Client: This site on a MaoC-like domain-containing protein from Geodermatophilaceae mixes threonines, valines and charged residues across strands and loops. How does a nanobody cover the nonpolar parts without stranding polar groups that give up their water?

The target sequence is: MPAATVVTGVEETQALAGRTLGTSSWVEVGAERVDRFCAATGTHPPVGPAGPTVPGLLVLSLTTTLMPELLESRGFALSVNYGCDSVRFPAEMPVGGRVRCTATVDAVGVVPGGVQLALTLVFEADGQAEPACVASTVVRRYL

The starting nanobody, numbered sequentially like the target rather than by an antibody scheme, is: QVQLVESGGGLVQPGRSLRLSCAASGYTIEYYVMAWYRQAPGKQRELVASINLKGRTNYADSVKGRFTISRDNGKNTVYLQMNSLKPEDTAVYYCNVNGHDYWGQGTQVTVSS

Co-folded model of the target and the binder:
């Protein structure tokens, strides 16, 4: 099991610019998880040609579960999911399928009180040529 | 099933140019971060260049200004234009999808007078 990239403080974080942080473990997205997500958000699973599919926003939300496998930041008091510049869902994945995330650090900038990372996240669905989700996200780490 | 086929390497004199190609299958490269790595004898494989889904590129300091990564999504192919080649660029060059452990055979680039 590959270990997360570990950085401490602003300077080490800046050195991440342009680096691919690696790929997470596979996560199975089963019917129970989809049902809980849909119940919480007041909706129903999407339906594809071969049956129910995993909602794209559920896949994106797995960022919180999968990114800790890829990047551990030390020397900061606070981490904020600052936003997403873009999110796309090129292909639906079936309920019961597996997904994993690969993260690349596109840029790192200094902001007042910390750093800002721009990341490309690709959520690959097992067995598919097109990913379930691609996102350009922004994270801030404050001292 | 992912396959990556690198081509375009060869023996060239210092100062010359080469263009490497990587034909991919099993992934629709439009949606992935693509990269070129190289490995010289006795050294670790190192990142040379990467290009994300939106076309943003990153380069190793040693190749900035000389190498250009690009992609042709219609051909599902990634390129590395290598100008002003130096002996230090001698290596086997590999393309890679999204930082995965899928590696092709690579293409040898040798820069020697």
């Amino acid at each position: 099991m590959p270990a997360a990239t570990v950085v401490t403080g602003v300077e080490e974080t800046q050195a991440l610019a342009g680096r691919t942080l690696g790929t997470s473990s596979w996560v199975e997205v089963g019917a129970e998880r989809v049902d809980r997500f849909c119940a919480a958000t007041g909706t129903h699973p999407p339906v594809g040609p071969a049956g129910p599919t995993v909602p794209g926003l559920l896949v994106l939300s797995l960022t919180t579960t999968l990114m800790p496998e890829l990047l551990e930041s030390r020397g900061f008091a606070l981490s904020v999911n600052y936003g997403c510049d873009s999110v796309r869902f090129p292909a639906e994945m079936p309920v019961g399928g597996r997904v994993r995330c690969t993260a690349t650090v596109d840029a790192v900038g200094v902001v007042p009180g910390g750093v800002q990372l721009a990341l490309t996240l690709v959520f690959e669905a097992d067995g598919q040529a097109e990913p379930a989700c691609v996102a350009s996200t922004v994270v801030r780490r404050y001292l | 099933q992912v396959q990556l086929v690198e081509s375009g390497g060869g023996l060239v004199q210092p100062g010359r140019s080469l263009r490497l190609s990587c034909a991919a299958s099993g992934y629709t490269i439009e949606y992935y971060v693509m990269a070129w790595y190289r490995q010289a004898p006795g050294k670790q494989r190192e990142l040379v260049a990467s290009i994300n889904l939106k076309g943003r590129t990153n380069y190793a300091d040693s190749v900035k200004g000389r190498f250009t990564i690009s992609r042709d999504n219609g051909k599902n192919t990634v390129y590395l234009q290598m100008n002003s080649l130096k002996p230090e660029d001698t290596a086997v060059y590999y393309c890679n999808v999204n930082g995965h452990d899928y590696w092709g055979q690579g293409t040898q680039v040798t820069v020697s007078s």

Consultant: We can compare each replacement in the nanobody with the template, the best design so far. Every structure and binding outcome here is computed, not measured. In the starting model, CDR1 lies against target E124 and the loop from A129 to P131, CDR2 reaches target G18, D106 and V134, and CDR3 meets target T102 and E124.

Client: The first trial is R56S, in CDR2. What happens?

Consultant: Affinity is expected to stay about the same. The arginine hydrogen-bonds to the backbone of target D106, whereas serine has no steady partner. Other contacts shift, including a new hydrogen bond from binder K54 to target S136, and may compensate. The template is unchanged.

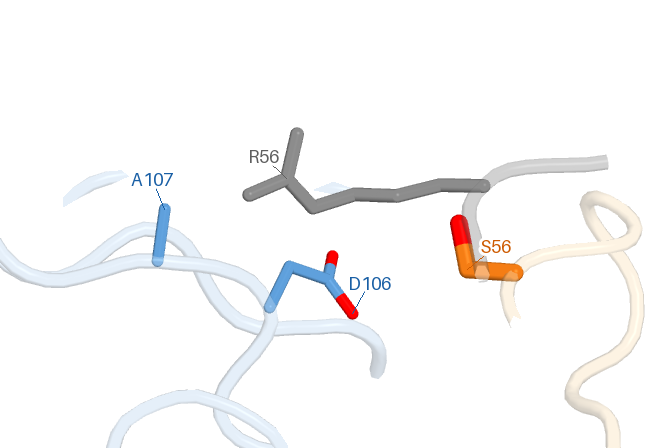
R56S beside target D106 and A107, with the old side chain in gray, the new one in orange and target residues in blue. Each close-up shows one of several predicted models, with close polar atoms joined by dashes; the text follows the consensus of the predictions, so the two can differ.

Client: What about Y32N, in CDR1?

Consultant: It is expected to reduce affinity greatly. The tyrosine rests on target V122 and P131 and hydrogen-bonds to the backbone of A129. With asparagine, the nanobody has no reliable predicted placement, perhaps because a short amide cannot supply the ring's surface or reach.

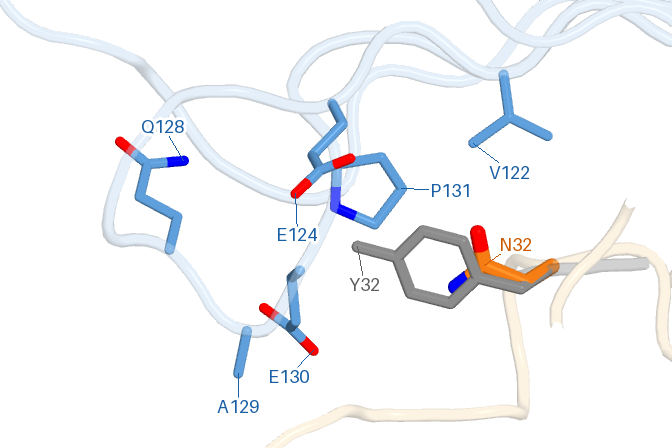
Y32N with target V122, E124, A129 and P131.

Client: And its neighbor, with Y31R?

Consultant: A large reduction in affinity is expected. The tyrosine lies against target P90, E130 and P131, and proline rings make good partners for an aromatic face. Arginine could in principle pair with the glutamate, but no convincing complex emerges.

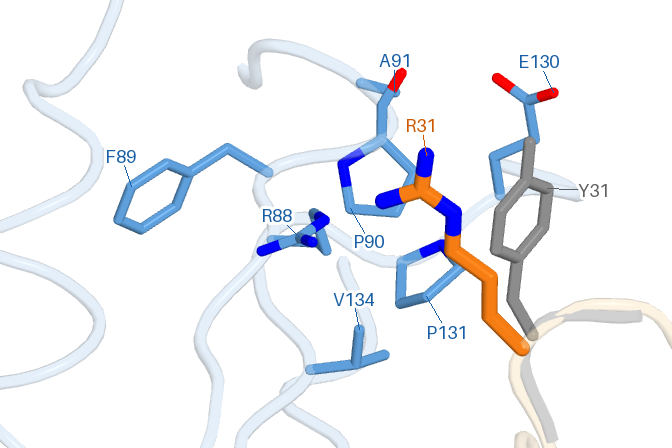
Y31R, laid onto the earlier design's pose, near target P90, E130 and P131.

Client: How does the nonpolar replacement Y32I fare?

Consultant: This is expected to reduce affinity sharply, and the binding arrangement becomes uncertain. Isoleucine has neither a flat ring for target V122 and P131 nor a hydroxyl to offer A129, so hydrophobicity alone seems insufficient.

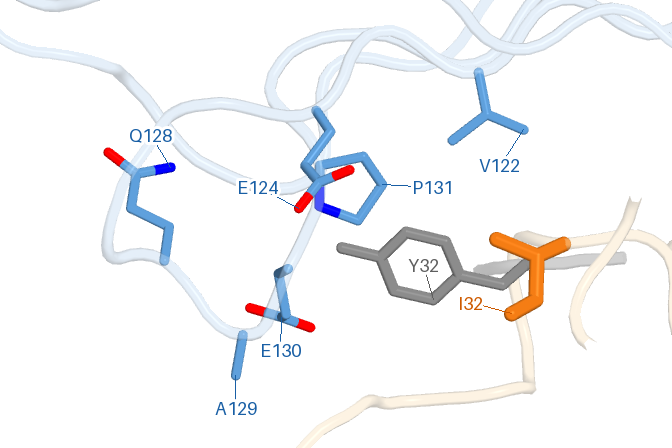
Y32I among target V122, A129 and P131.

Client: What does T28L do in the same loop?

Consultant: Little change in affinity is expected. The hydrogen bond to target A129 joins backbone to backbone, so it can survive a different side chain. Leucine adds contact with target E130, while binder H100 loses its bond to target T102. The template keeps threonine.

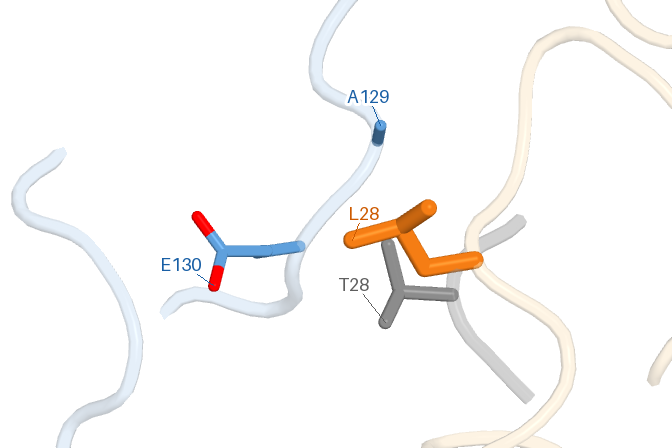
T28L next to target A129 and E130.

Client: And Y31P?

Consultant: Expect it to reduce affinity substantially. No dependable pose remains. Proline removes the aromatic surface facing target P90 and P131, and its constrained backbone may also distort CDR1.

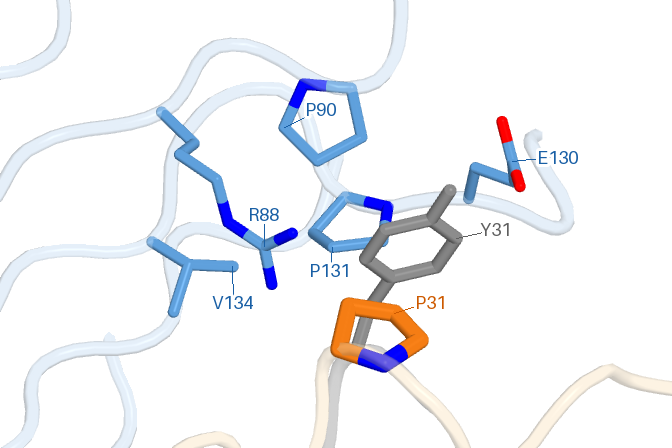
Y31P near target P90, E130 and P131.

Client: Back in CDR2, what comes of R56V?

Consultant: It is expected to enhance affinity. The hydrogen bond to the target D106 backbone gives way to packing against G18 and D106. Binder Y32 also gains contact with target E124 and E130, and binder V33 shifts from target T120 to T20. A compact, branched side chain may let the surfaces sit together better. This becomes the template.

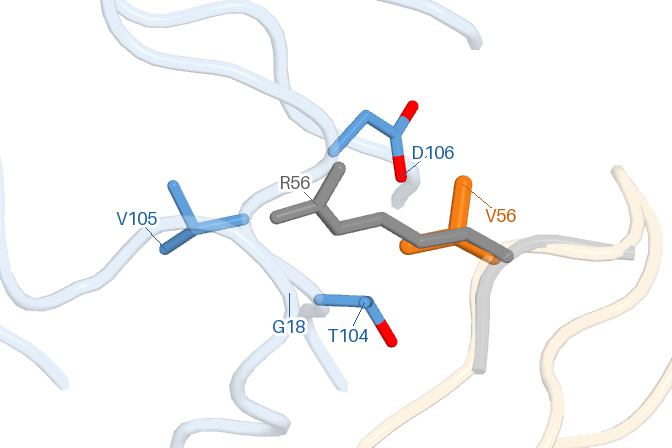
R56V, with the old binder laid onto the new pose, beside target G18, T104 and D106.

Client: From there, what about V56P?

Consultant: Reduced affinity is expected. Proline does not maintain valine's contacts with target G18 and D106, and binder N52 loses contact with target T104. Its ring probably presents the wrong shape or bends the loop, so valine stays.

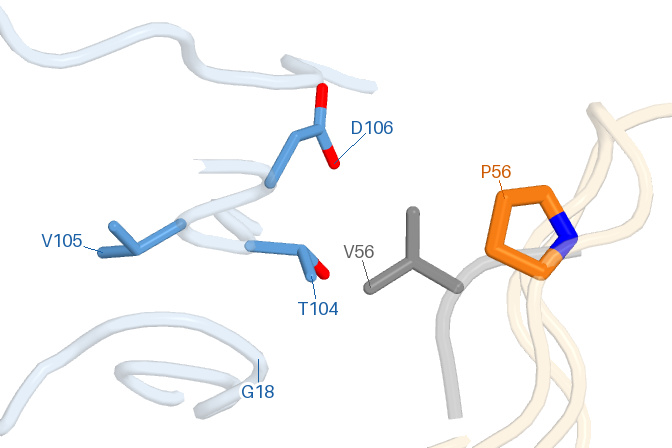
V56P with target G18, T104 and D106.

Client: Y32T swaps one hydroxyl-bearing residue for another. What follows?

Consultant: It is expected to reduce affinity heavily. The tyrosine now spans target V122, E124 and A129 through P131, and without it the complex cannot be placed with confidence. Threonine's hydroxyl sits close to the backbone, probably too far away to take over the bond to A129.

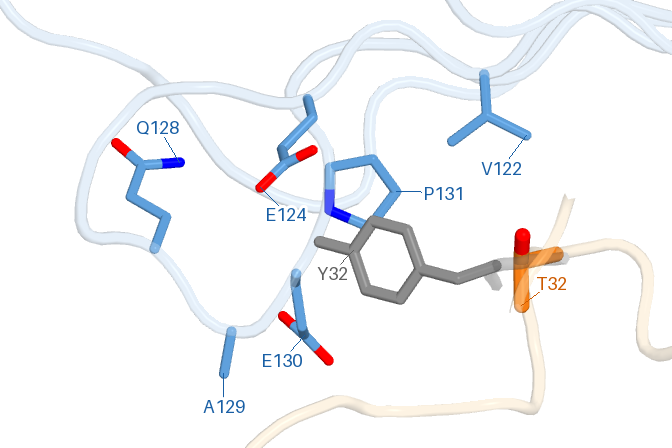
Y32T facing target V122, E124 and the A129 to P131 loop.

Client: What of N58W, in CDR2?

Consultant: This replacement is expected to enhance affinity. Both residues contact target G18 and R19, so the list of partners does not explain the gain. Plausibly, the broad indole covers more of the backbone exposed at the glycine and of the neighboring arginine. W58 joins the template.

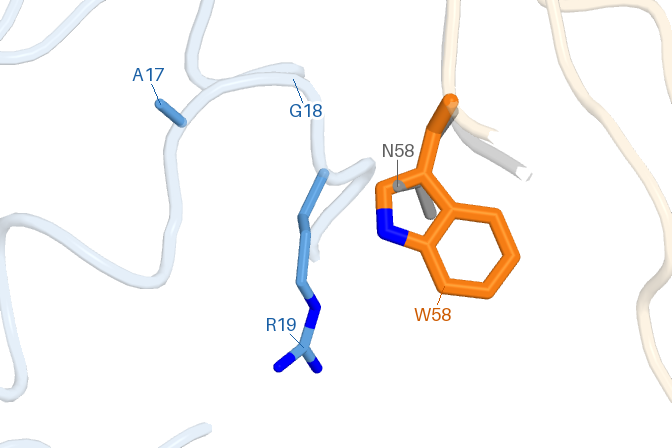
N58W beside target G18 and R19.

Client: And L53M, also in CDR2?

Consultant: That is expected to reduce affinity. Leucine touches target T120 and V134, while methionine keeps T120 but trades V134 for V122. The branched leucine may fit this patch better than a flexible, unbranched chain, and it is retained.

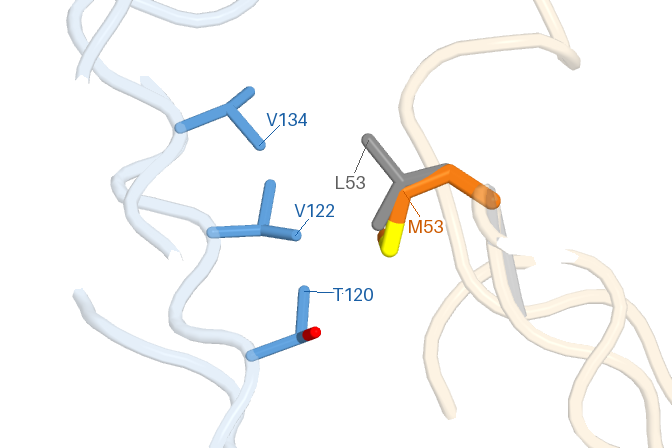
L53M against target T120, V122 and V134.

Client: How does V56T compare?

Consultant: Enhanced affinity is expected. Threonine keeps the contacts with target G18 and D106, adds T104, and hydrogen-bonds to D106. Binder Y31 also picks up target V134. Threonine has nearly valine's shape, so it appears to preserve the fit while satisfying a polar neighbor. Serine also has a hydroxyl but finds no steady contact, which suggests that the branch matters. The template now carries T56.

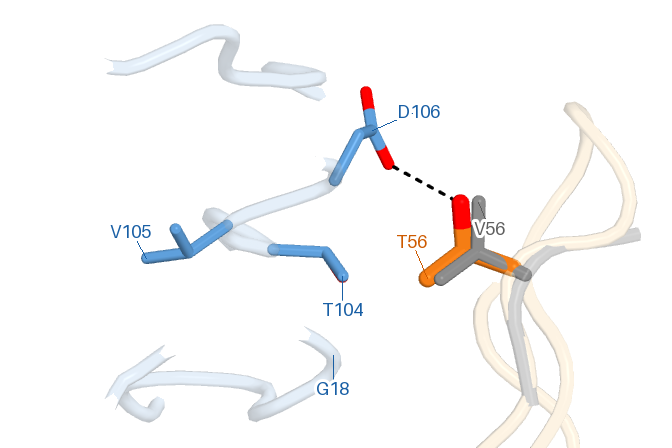
V56T with target G18, T104 and D106.

Client: What happens with Y27N, in CDR1?

Consultant: It is expected to reduce affinity. The tyrosine packs against and hydrogen-bonds to target E124, whereas asparagine only grazes A129. Binder T28 loses its backbone bond to target A129, and binder Y32 loses target V122 and E124. New CDR2 contacts apparently do not make up for this loosening of CDR1.

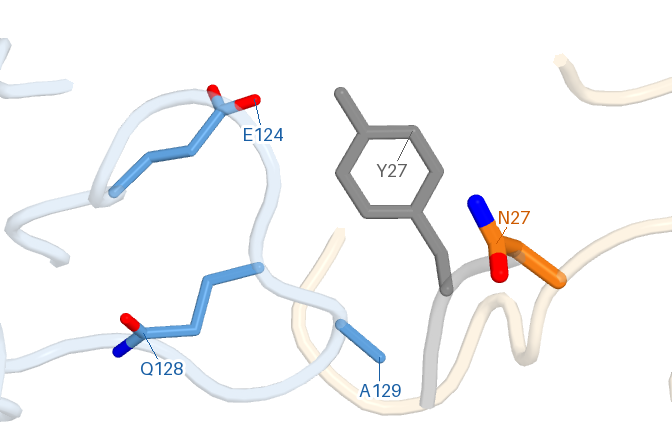
Y27N near target E124, Q128 and A129.

Client: And Y32V?

Consultant: It is expected to reduce affinity by a wide margin. Valine makes no lasting contact where tyrosine covers target V122, E124, A129 and P131. Binder Y27 also loses target E124, and binder T28 loses its bond to A129, suggesting that Y32 holds its neighbors in place.

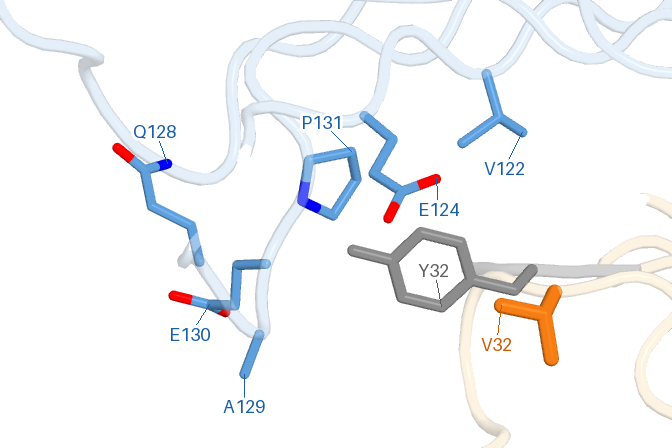
Y32V amid target V122, E124, A129 and P131.

Client: Turning to CDR3, what about N98Y?

Consultant: It is expected to enhance affinity. Asparagine has a backbone hydrogen bond with target T23 and a hydrogen bond to T102. Tyrosine gives these up and lies against target T20 and G22. Glycine leaves room for a ring to approach the backbone, which may be worth more than polar bonds that compete with water. Y98 enters the template.

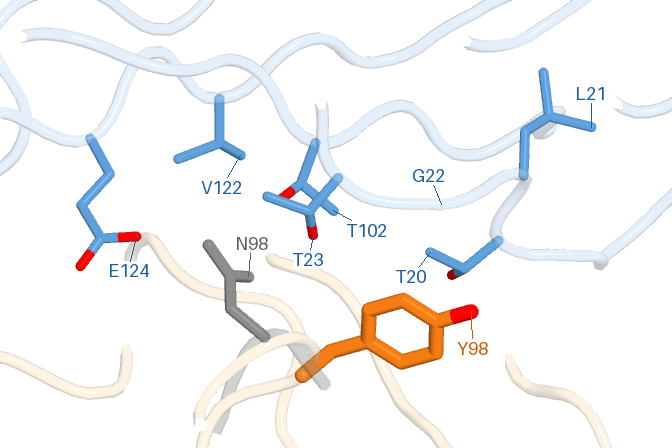
N98Y with target T20, G22, T23 and T102.

Client: What does Y31I give?

Consultant: A steep reduction in affinity is expected. Tyrosine contacts target P90, E130, P131 and V134, but isoleucine keeps only P131. Binder T28 also loses its backbone bond to target A129, and binder Y32 loses target E130, so the disturbance seems to spread along the loop.

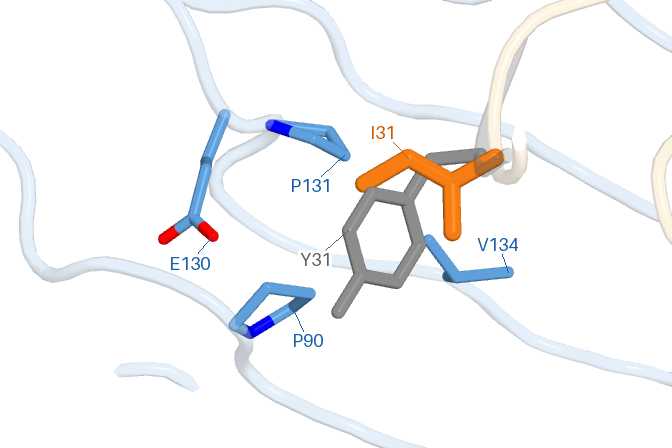
Y31I beside target P90, E130, P131 and V134.

Client: And Y27H?

Consultant: Affinity is expected to remain roughly level. Histidine only brushes target E124, Q128 and A129, without tyrosine's hydrogen bond, so that bond seems dispensable. Unlike asparagine, it leaves the neighboring contacts intact, perhaps because a ring is enough to support the loop. The template keeps tyrosine.

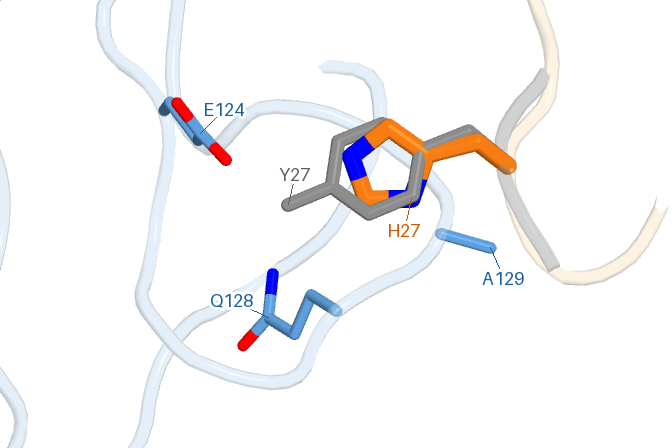
Y27H near target E124, Q128 and A129.

Client: How about Y31A?

Consultant: It is expected to reduce affinity. Alanine retains target P131 but loses P90, E130 and V134. The penalty is milder than with arginine, proline or isoleucine, possibly because a methyl group forfeits the ring's packing without disturbing the loop. Y31 stays.

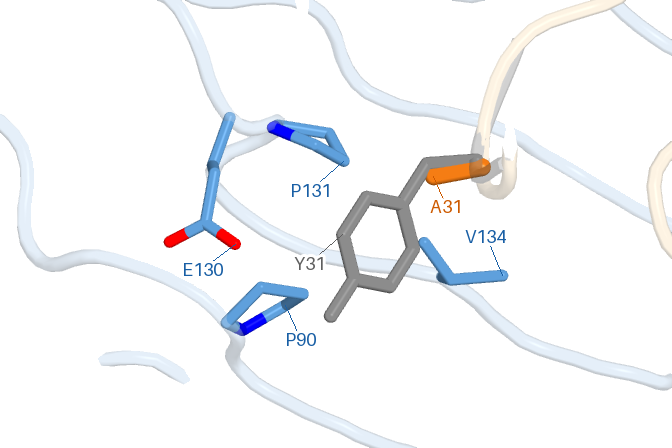
Y31A with target P90, E130, P131 and V134.

Client: Which design is best overall?

Consultant: The one carrying R56T, reached by way of valine, together with N58W and N98Y. Its modelled interface is confident, and the replacements together are expected to enhance affinity greatly over the start.

Its sequence is: QVQLVESGGGLVQPGRSLRLSCAASGYTIEYYVMAWYRQAPGKQRELVASINLKGTTWYADSVKGRFTISRDNGKNTVYLQMNSLKPEDTAVYYCNVYGHDYWGQGTQVTVSS

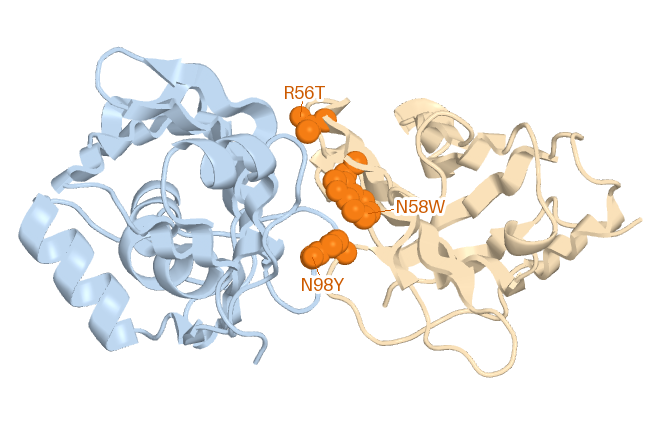
The whole final complex, with the target in pale blue, the binder in pale orange and side chains that differ from the start as orange spheres.

Client: So what does this target want from a binder?

Consultant: The predictions favor tyrosines at binder positions 31 and 32, covering the target's surface around P90, V122 and P131, with Y32 also bonding to the A129 backbone. Beside them, position 27 does best with a ring, either tyrosine or histidine, while position 28 contributes through its backbone and accepts threonine or leucine.

They also favor leucine at binder 53 against target T120 and V134, and a small, branched hydrogen-bonding residue at 56, where threonine meets target D106. Broad aromatics suit the target's glycine-containing stretch, with binder W58 at G18 and R19, and binder Y98 at T20 and G22.

The predictions argue most strongly against nonaromatic replacements at binder 31 and 32, though other aromatics are untested there. They also advise avoiding asparagine at 27, methionine at 53 and proline at 56.